# Interface mutations in a minibinder against a FeoA-like protein

The target is the ferrous iron transporter FeoA-like domain-containing protein from Oxalobacteraceae.

Target sequence: MSQPPSTFLKTAAISNLAQLRKGDSATVIGLADDEGSAATFMKNRLQELGFTPGERIHVHAEAFPCKDPMAIRVGNSIFALRRREAARIYIAQNDNESD

Starting binder sequence: SLEVRRAWDELVRKNSEFWKENFGEDGPPSSDGKGVSREKFEELLSLANEAISLAEKYGDEKIKKKAIDVKETLEVFLKILNQ

All structures and effects described here are computed predictions, and none has been checked by experiment.

## The central loop and helix 3

Design 1 introduces p.Gly27Glu + p.Ile80His into the starting binder and is expected to be a much weaker binder. In the parent sequence, Gly27 grazes target Arg82, Arg84 and Glu85, while Ile80 rests on the target strand formed by Ile78, Phe79 and Ala80. The variant cannot be placed reliably. A polar ring may suit that nonpolar strand poorly, but the two mutations cannot be separated.

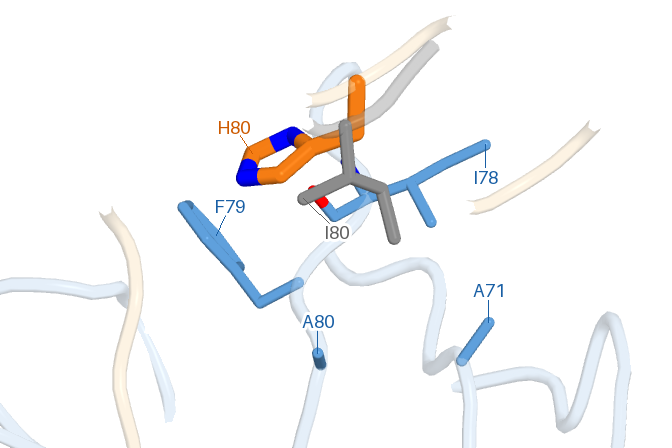
Binder p.Ile80His, overlaid on the parent pose near target Ile78, Phe79 and Ala80, with the old side chain gray, the new one orange and target residues blue. In every panel, a dashed line is a polar contact in that particular model; the text goes by what most predictions agree on, which may be fewer bonds.

Design 2, p.Pro28Ile + p.Asp69Glu, is predicted to diminish binding. The backbone hydrogen bond from binder Pro28 to target Arg82 gives way to marginal contact with target Glu85, and binder Pro29 leaves target Arg45. Binder Glu69 keeps the charge of aspartate but loses its salt bridge to target Lys22. Either a looser loop or the misplaced charge could be responsible.

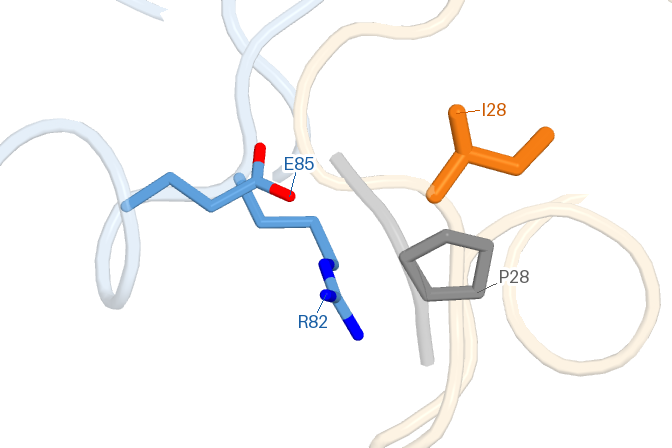
Binder p.Pro28Ile beside target Arg82 and Glu85.

With p.Glu25Leu + p.Thr73Val in design 3, computed binding goes down sharply. The backbone of binder residue 25 switches its hydrogen bond from target Arg84 to Arg82. Binder Val73 presses on target Glu62 and Ala63, which threonine only skims, and binder Asp69 loses its salt bridge. The closer packing apparently brings no benefit that offsets these changes.

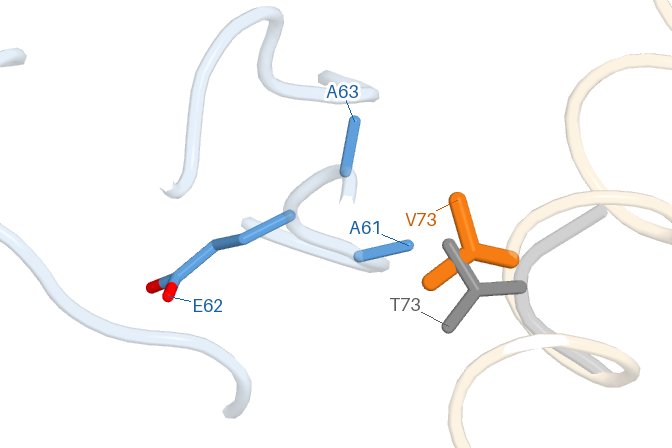
Binder p.Thr73Val with target Ala61, Glu62 and Ala63.

## Aromatic side chains on the helices

Design 4, p.Trp8Gln, is expected to reduce affinity. Trp8, on binder helix 1, lies against target Phe64, whereas glutamine finds no stable partner. Binder Val12 and Ser16 also lose their packing on target Phe64 and Pro65, and the binder Asp69 salt bridge disappears, although binder Ser30 gains a hydrogen bond to target Arg82. The broad indole ring probably helps seat the helix on this target loop.

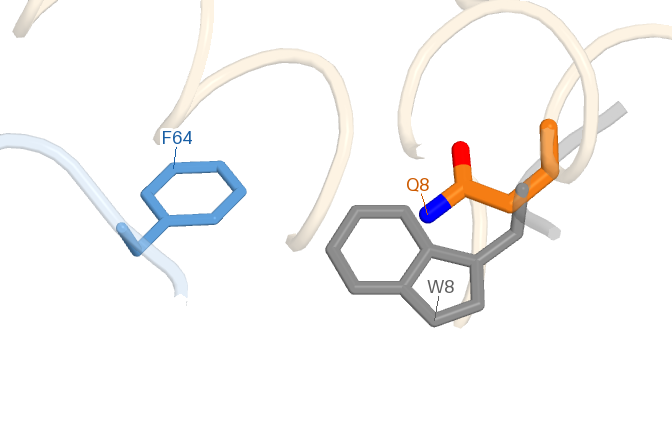
Binder p.Trp8Gln next to target Phe64.

In design 5, p.Phe77Tyr is predicted to be damaging. Phe77, on binder helix 3, contacts target Pro69, Met70, Ala71 and Ala80. Tyrosine adds hydrogen bonds to the backbone of target Pro69 and Ala71, but gives up target Met70, and binder Asp69 parts from target Lys22. The new bonds may not repay the cost of stripping water from a hydroxyl and fitting it into this site.

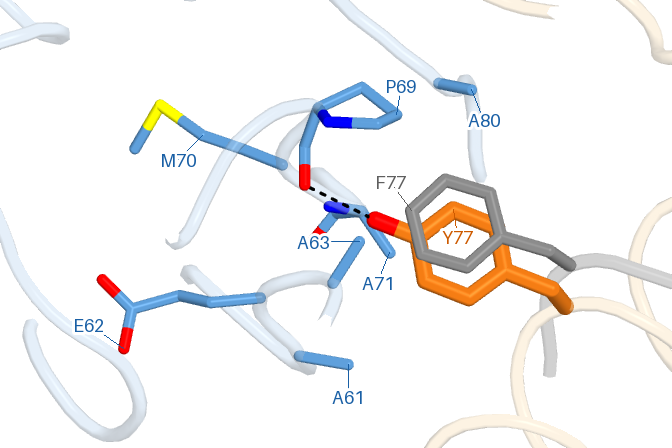
Binder p.Phe77Tyr among target Pro69, Met70, Ala71 and Ala80.

## Loop contacts and the neighbouring helix

Design 6, p.Ser31Asp, is predicted to boost binding. Ser31 in the binder loop has no lasting contact, while aspartate forms a salt bridge with target Arg45 and sits against target Leu49. Pairing a carboxylate with the positive charge on this target helix plausibly explains the gain. This design replaces the starting binder as the parent sequence.

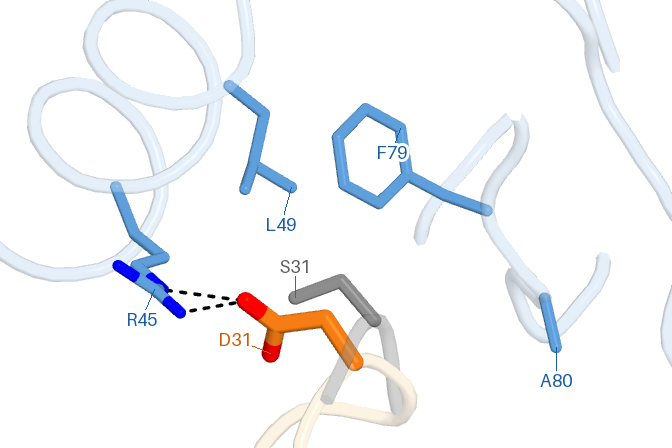
Binder p.Ser31Asp with target Arg45, Leu49, Phe79 and Ala80.

Design 7 carries p.Pro28Gln + p.Val70Tyr and is expected to be a far weaker binder. Binder residue 28 loses its light contact with target Arg82, and binder Tyr70 meets target Phe64 as valine does. Binder Val12 and Ser16 leave target Pro65, while binder Asn15 trades packing on target Phe64 for a hydrogen bond to its backbone. The larger ring may displace helix 1, though removing the proline could also contribute.

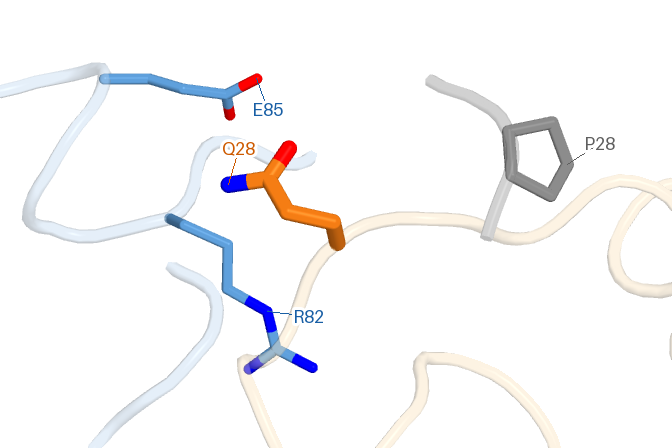
Binder p.Pro28Gln near target Arg82 and Glu85, with the parent binder overlaid on the new pose.

Design 8, p.Gly33Met + p.Lys64Arg, is expected to enhance affinity. Binder Met33 reaches target Ala80, which glycine does not, and binder Asp31 gains packing on target Phe79 and a backbone-to-backbone hydrogen bond with target Ala80. Binder residue 64 has no consistent partner in either form. The contacts suggest that methionine settles the loop against the target strand, but its effect is not isolated. Both mutations enter the parent sequence.

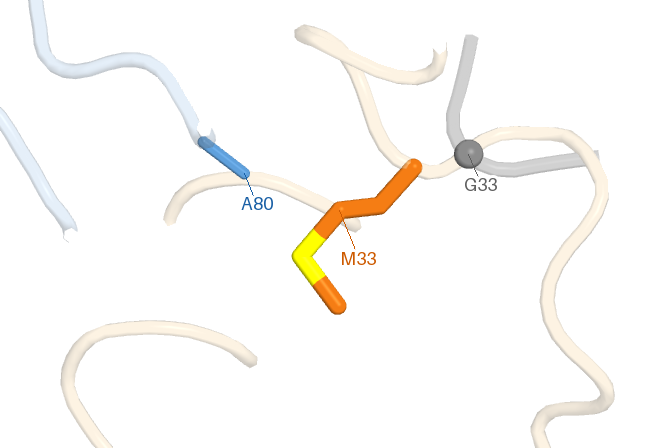
Binder p.Gly33Met beside target Ala80.

For design 9, p.Gly27Gln + p.Ile80Met, computed binding goes down. Binder Gln27 turns a faint contact with target Arg82 into a backbone hydrogen bond, and binder Met80 adds target Ala71 to the partners of isoleucine. However, binder Met33 leaves target Ala80, and binder Gln83 loses its hydrogen bond to the backbone of target Ile78. These losses along the strand may outweigh the local gains.

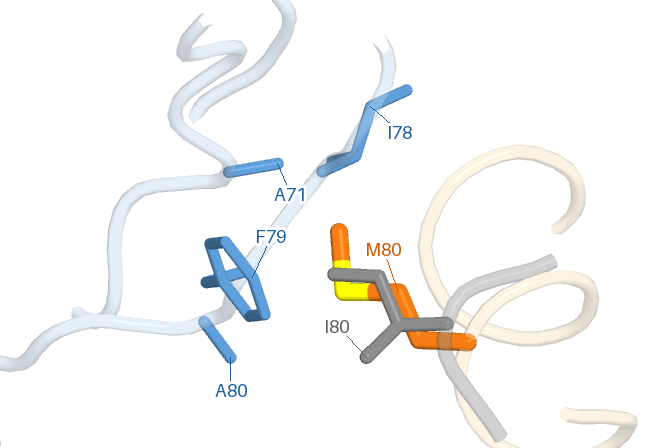
Binder p.Ile80Met with target Ala71, Ile78, Phe79 and Ala80.

Design 10, p.Gly27Pro, is predicted to diminish binding. Proline lies against target Arg82, which glycine only brushes, so the contacts do not explain the decline. The binder loop may need a backbone conformation that glycine adopts more easily, which would also fit the designs carrying glutamate or glutamine here.

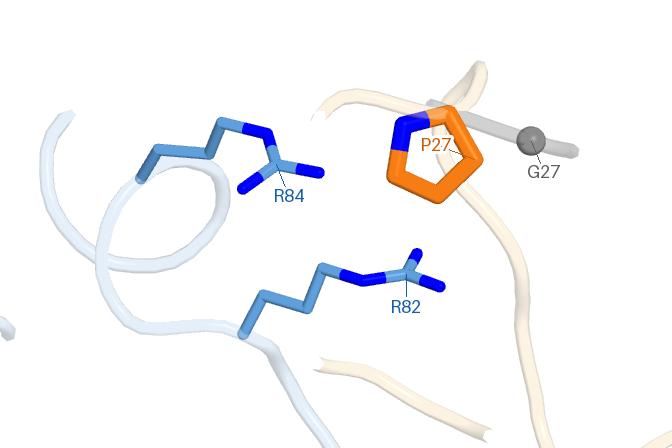
Binder p.Gly27Pro near target Arg82 and Arg84.

With p.Glu25Pro + p.Thr73Ala in design 11, computed binding goes up. Binder Pro25 retains the backbone hydrogen bond to target Arg84, and binder Gly27 now bonds to that arginine too. Binder Ala73 remains at the fringe of target Ala61 and Glu62, while binder Phe77 gains contact with Glu62. Unlike the leucine and valine of design 3, proline may preorganize the loop and alanine may give helix 3 room, though neither is tested alone. Both are carried forward.

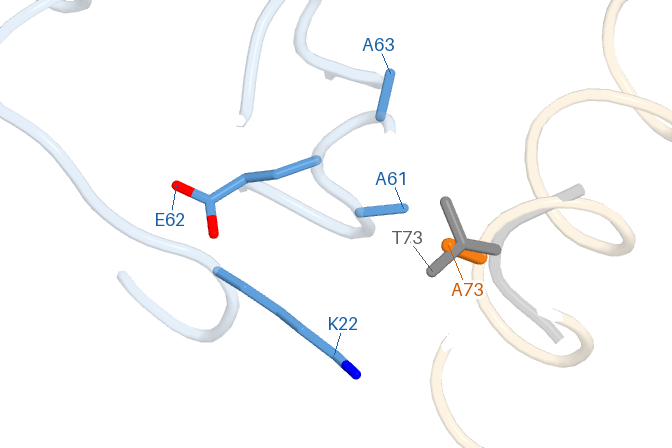
Binder p.Thr73Ala with target Lys22, Ala61, Glu62 and Ala63.

## Around target Ala80 and Phe64

Design 12, p.Ser16Ala + p.Phe77Gln, is predicted to be severely damaging. In the parent sequence, Ser16 touches target Pro65, and Phe77 nestles among target Glu62, Ala63, Pro69, Met70, Ala71 and Ala80. No dependable binding arrangement emerges for the variant. Exchanging the ring for a polar amide is the likelier cause, although a contribution from binder Ala16 cannot be excluded.

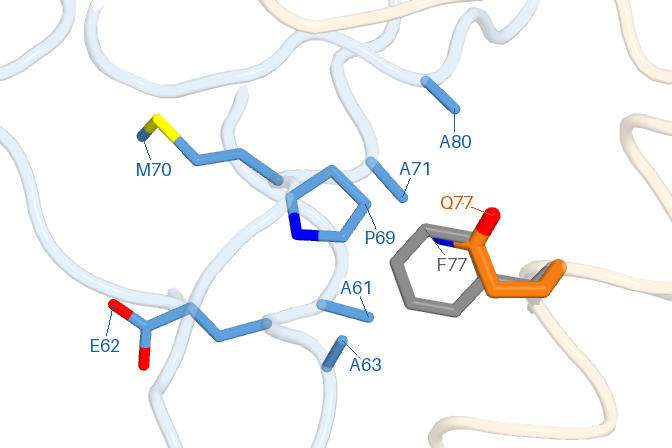
Binder p.Phe77Gln, overlaid on the parent pose among target Glu62, Ala63, Pro69, Met70, Ala71 and Ala80.

In design 13, p.Met33Trp is expected to reduce affinity. Tryptophan still contacts target Ala80, but binder Asp31 loses its packing on target Phe79 and its backbone pairing with Ala80. Binder Gly27 also releases target Arg84, while binder Ser30 gains hydrogen bonds to target Arg82 and Glu85. A bulky, rigid ring seems to distort a loop that accommodates flexible methionine.

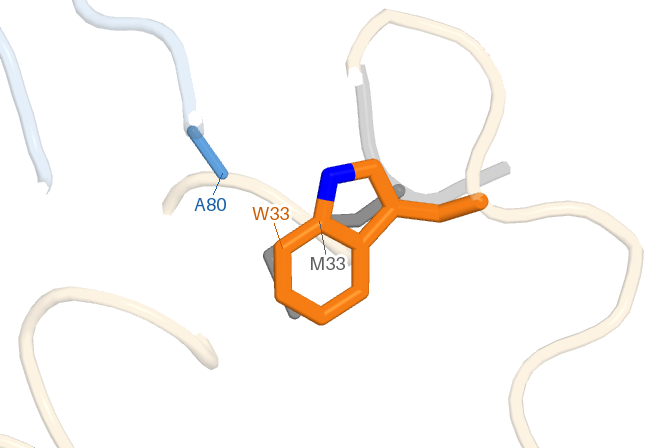
Binder p.Met33Trp beside target Ala80.

Design 14, p.Val12Arg + p.Val70Asp, is predicted to diminish binding greatly. Both binder valines lie against target Phe64, as do their replacements, and binder Arg12 also reaches target Pro65. The target ring now meets binder Leu11, Ala73 and Leu74 and loses binder Trp8. Contact therefore persists, but charged groups probably make poor neighbours for this hydrophobic side chain.

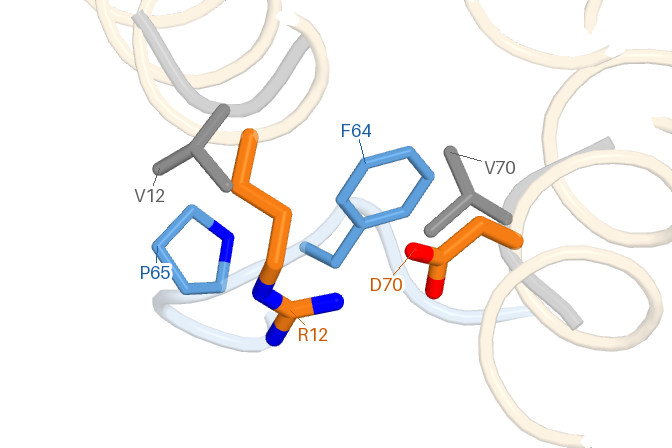
Binder p.Val12Arg + p.Val70Asp with target Phe64 and Pro65.

## The target strands and adjacent arginines

Design 15, p.Asp32Glu, is expected to be a weaker binder. Binder Asp32 has no persistent target contact, and glutamate only just reaches target Arg45. Binder Ser30 gains hydrogen bonds to target Arg82 and Glu85, but the bond between binder Gly27 and target Arg84 is lost. Because the charge is unchanged, the longer side chain may act by altering loop shape.

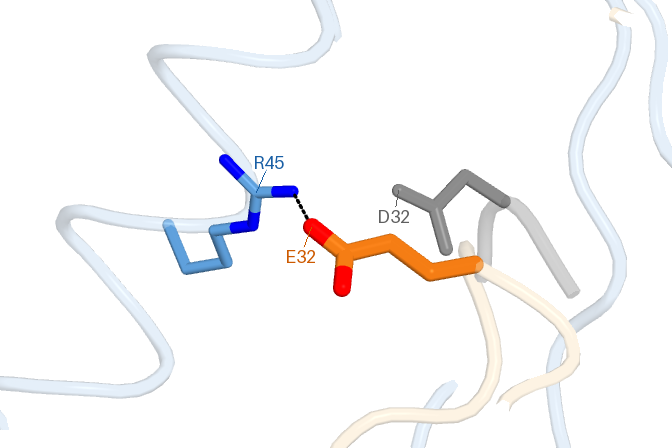
Binder p.Asp32Glu near target Arg45.

With p.Val76Leu + p.Ile80Lys in design 16, computed binding goes down steeply. In the parent sequence, Val76 sits on target Ala61, and Ile80 covers target Ile78, Phe79 and Ala80. The variant's placement is too uncertain to assign contacts. A charge against the nonpolar strand is a plausible cause, as is crowding by the larger leucine.

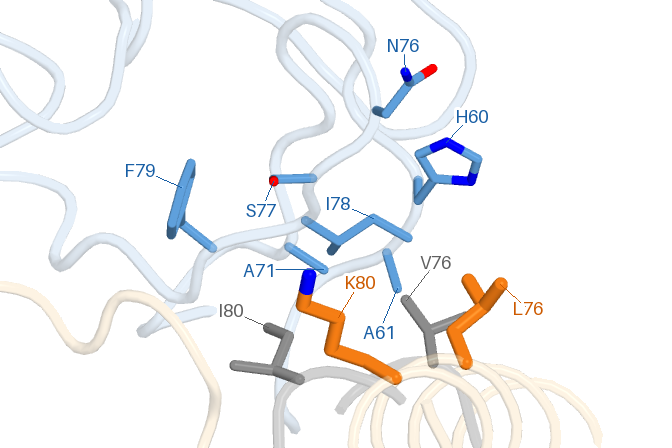
Binder p.Val76Leu + p.Ile80Lys with target His60, Ala61, Ala71, Ile78 and Phe79.

Design 17, p.Phe77Leu, is expected to reduce affinity drastically. Without the binder ring that spans target Ala63, Pro69, Ala80 and their neighbours, no convincing complex is predicted. Leucine is also nonpolar, so hydrophobicity alone appears insufficient. Together with the tyrosine and glutamine designs, this suggests that the site prefers a flat aromatic ring with no polar group.

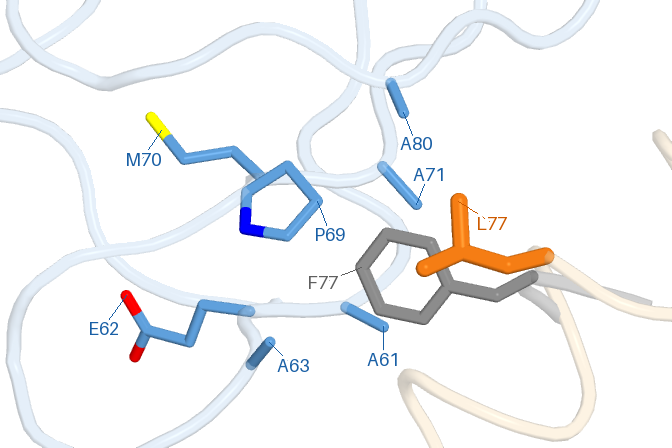
Binder p.Phe77Leu among target Glu62, Ala63, Pro69, Met70, Ala71 and Ala80.

In design 18, p.Asp32Leu is predicted to be damaging. Unlike aspartate, leucine settles against target Ala80, Leu81 and Arg82. Meanwhile, binder Met33 loses target Ala80, and binder Gly27 loses its hydrogen bond to target Arg84. Both replacements of binder Asp32 break that bond, which suggests that aspartate supports the loop conformation without steadily touching the target.

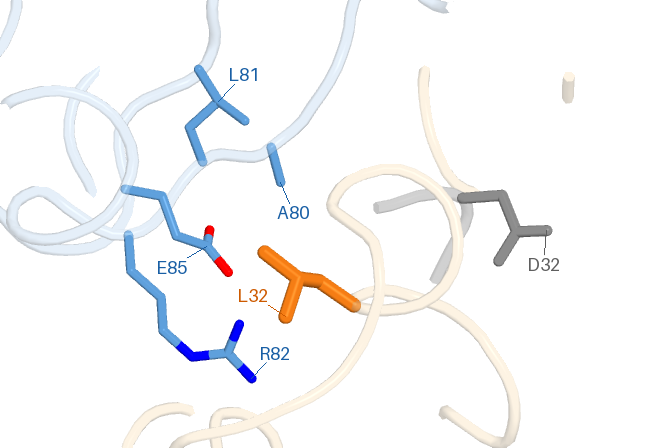
Binder p.Asp32Leu near target Ala80, Leu81 and Arg82, with the parent binder overlaid on the new pose.

## The interface as a whole

Design 11 is the best overall and is expected to be a much stronger binder than the starting sequence. It carries p.Glu25Pro + p.Ser31Asp + p.Gly33Met + p.Lys64Arg + p.Thr73Ala, and its interface is predicted with confidence.

Final binder sequence: SLEVRRAWDELVRKNSEFWKENFGPDGPPSDDMKGVSREKFEELLSLANEAISLAEKYGDEKIRKKAIDVKEALEVFLKILNQ

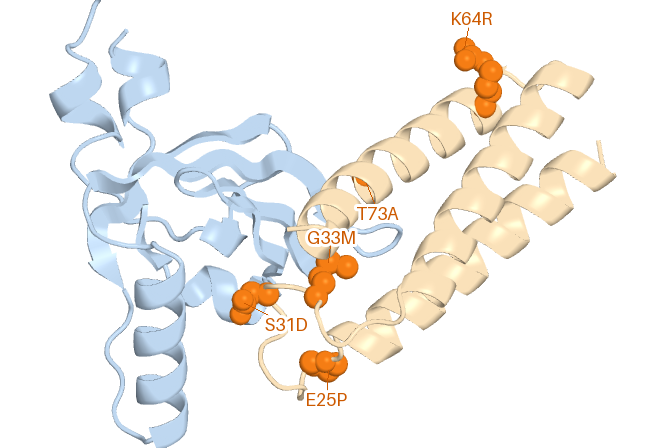
The final complex, with the target pale blue, the binder pale orange and side chains that differ from the start shown as orange spheres.

The predictions favor closely fitted nonpolar side chains on the binder helices. On helix 3, Phe77 occupies the site around target Pro69, Ala71 and Ala80, with Ile80 and Val76 covering the adjoining target strands and a small alanine at binder position 73. Binder Trp8, Val12 and Val70 surround target Phe64. Binder Trp19 and Phe23 contact target Pro69, although neither is varied here.

In the binder loop, the predictions favor an acidic Asp31 opposite target Arg45 and a flexible, nonpolar Met33 against target Ala80. Target Arg82 and Arg84 are engaged largely through the binder backbone, in a conformation that Pro25, Gly27, Pro28 and Asp32 appear to support.

The predictions disfavor polar or charged residues at the hydrophobic contacts, each tested replacement of binder Phe77, and side chains that rearrange the loop. A new local contact often accompanies weaker computed binding, so each mutation is best judged by what happens across the whole interface.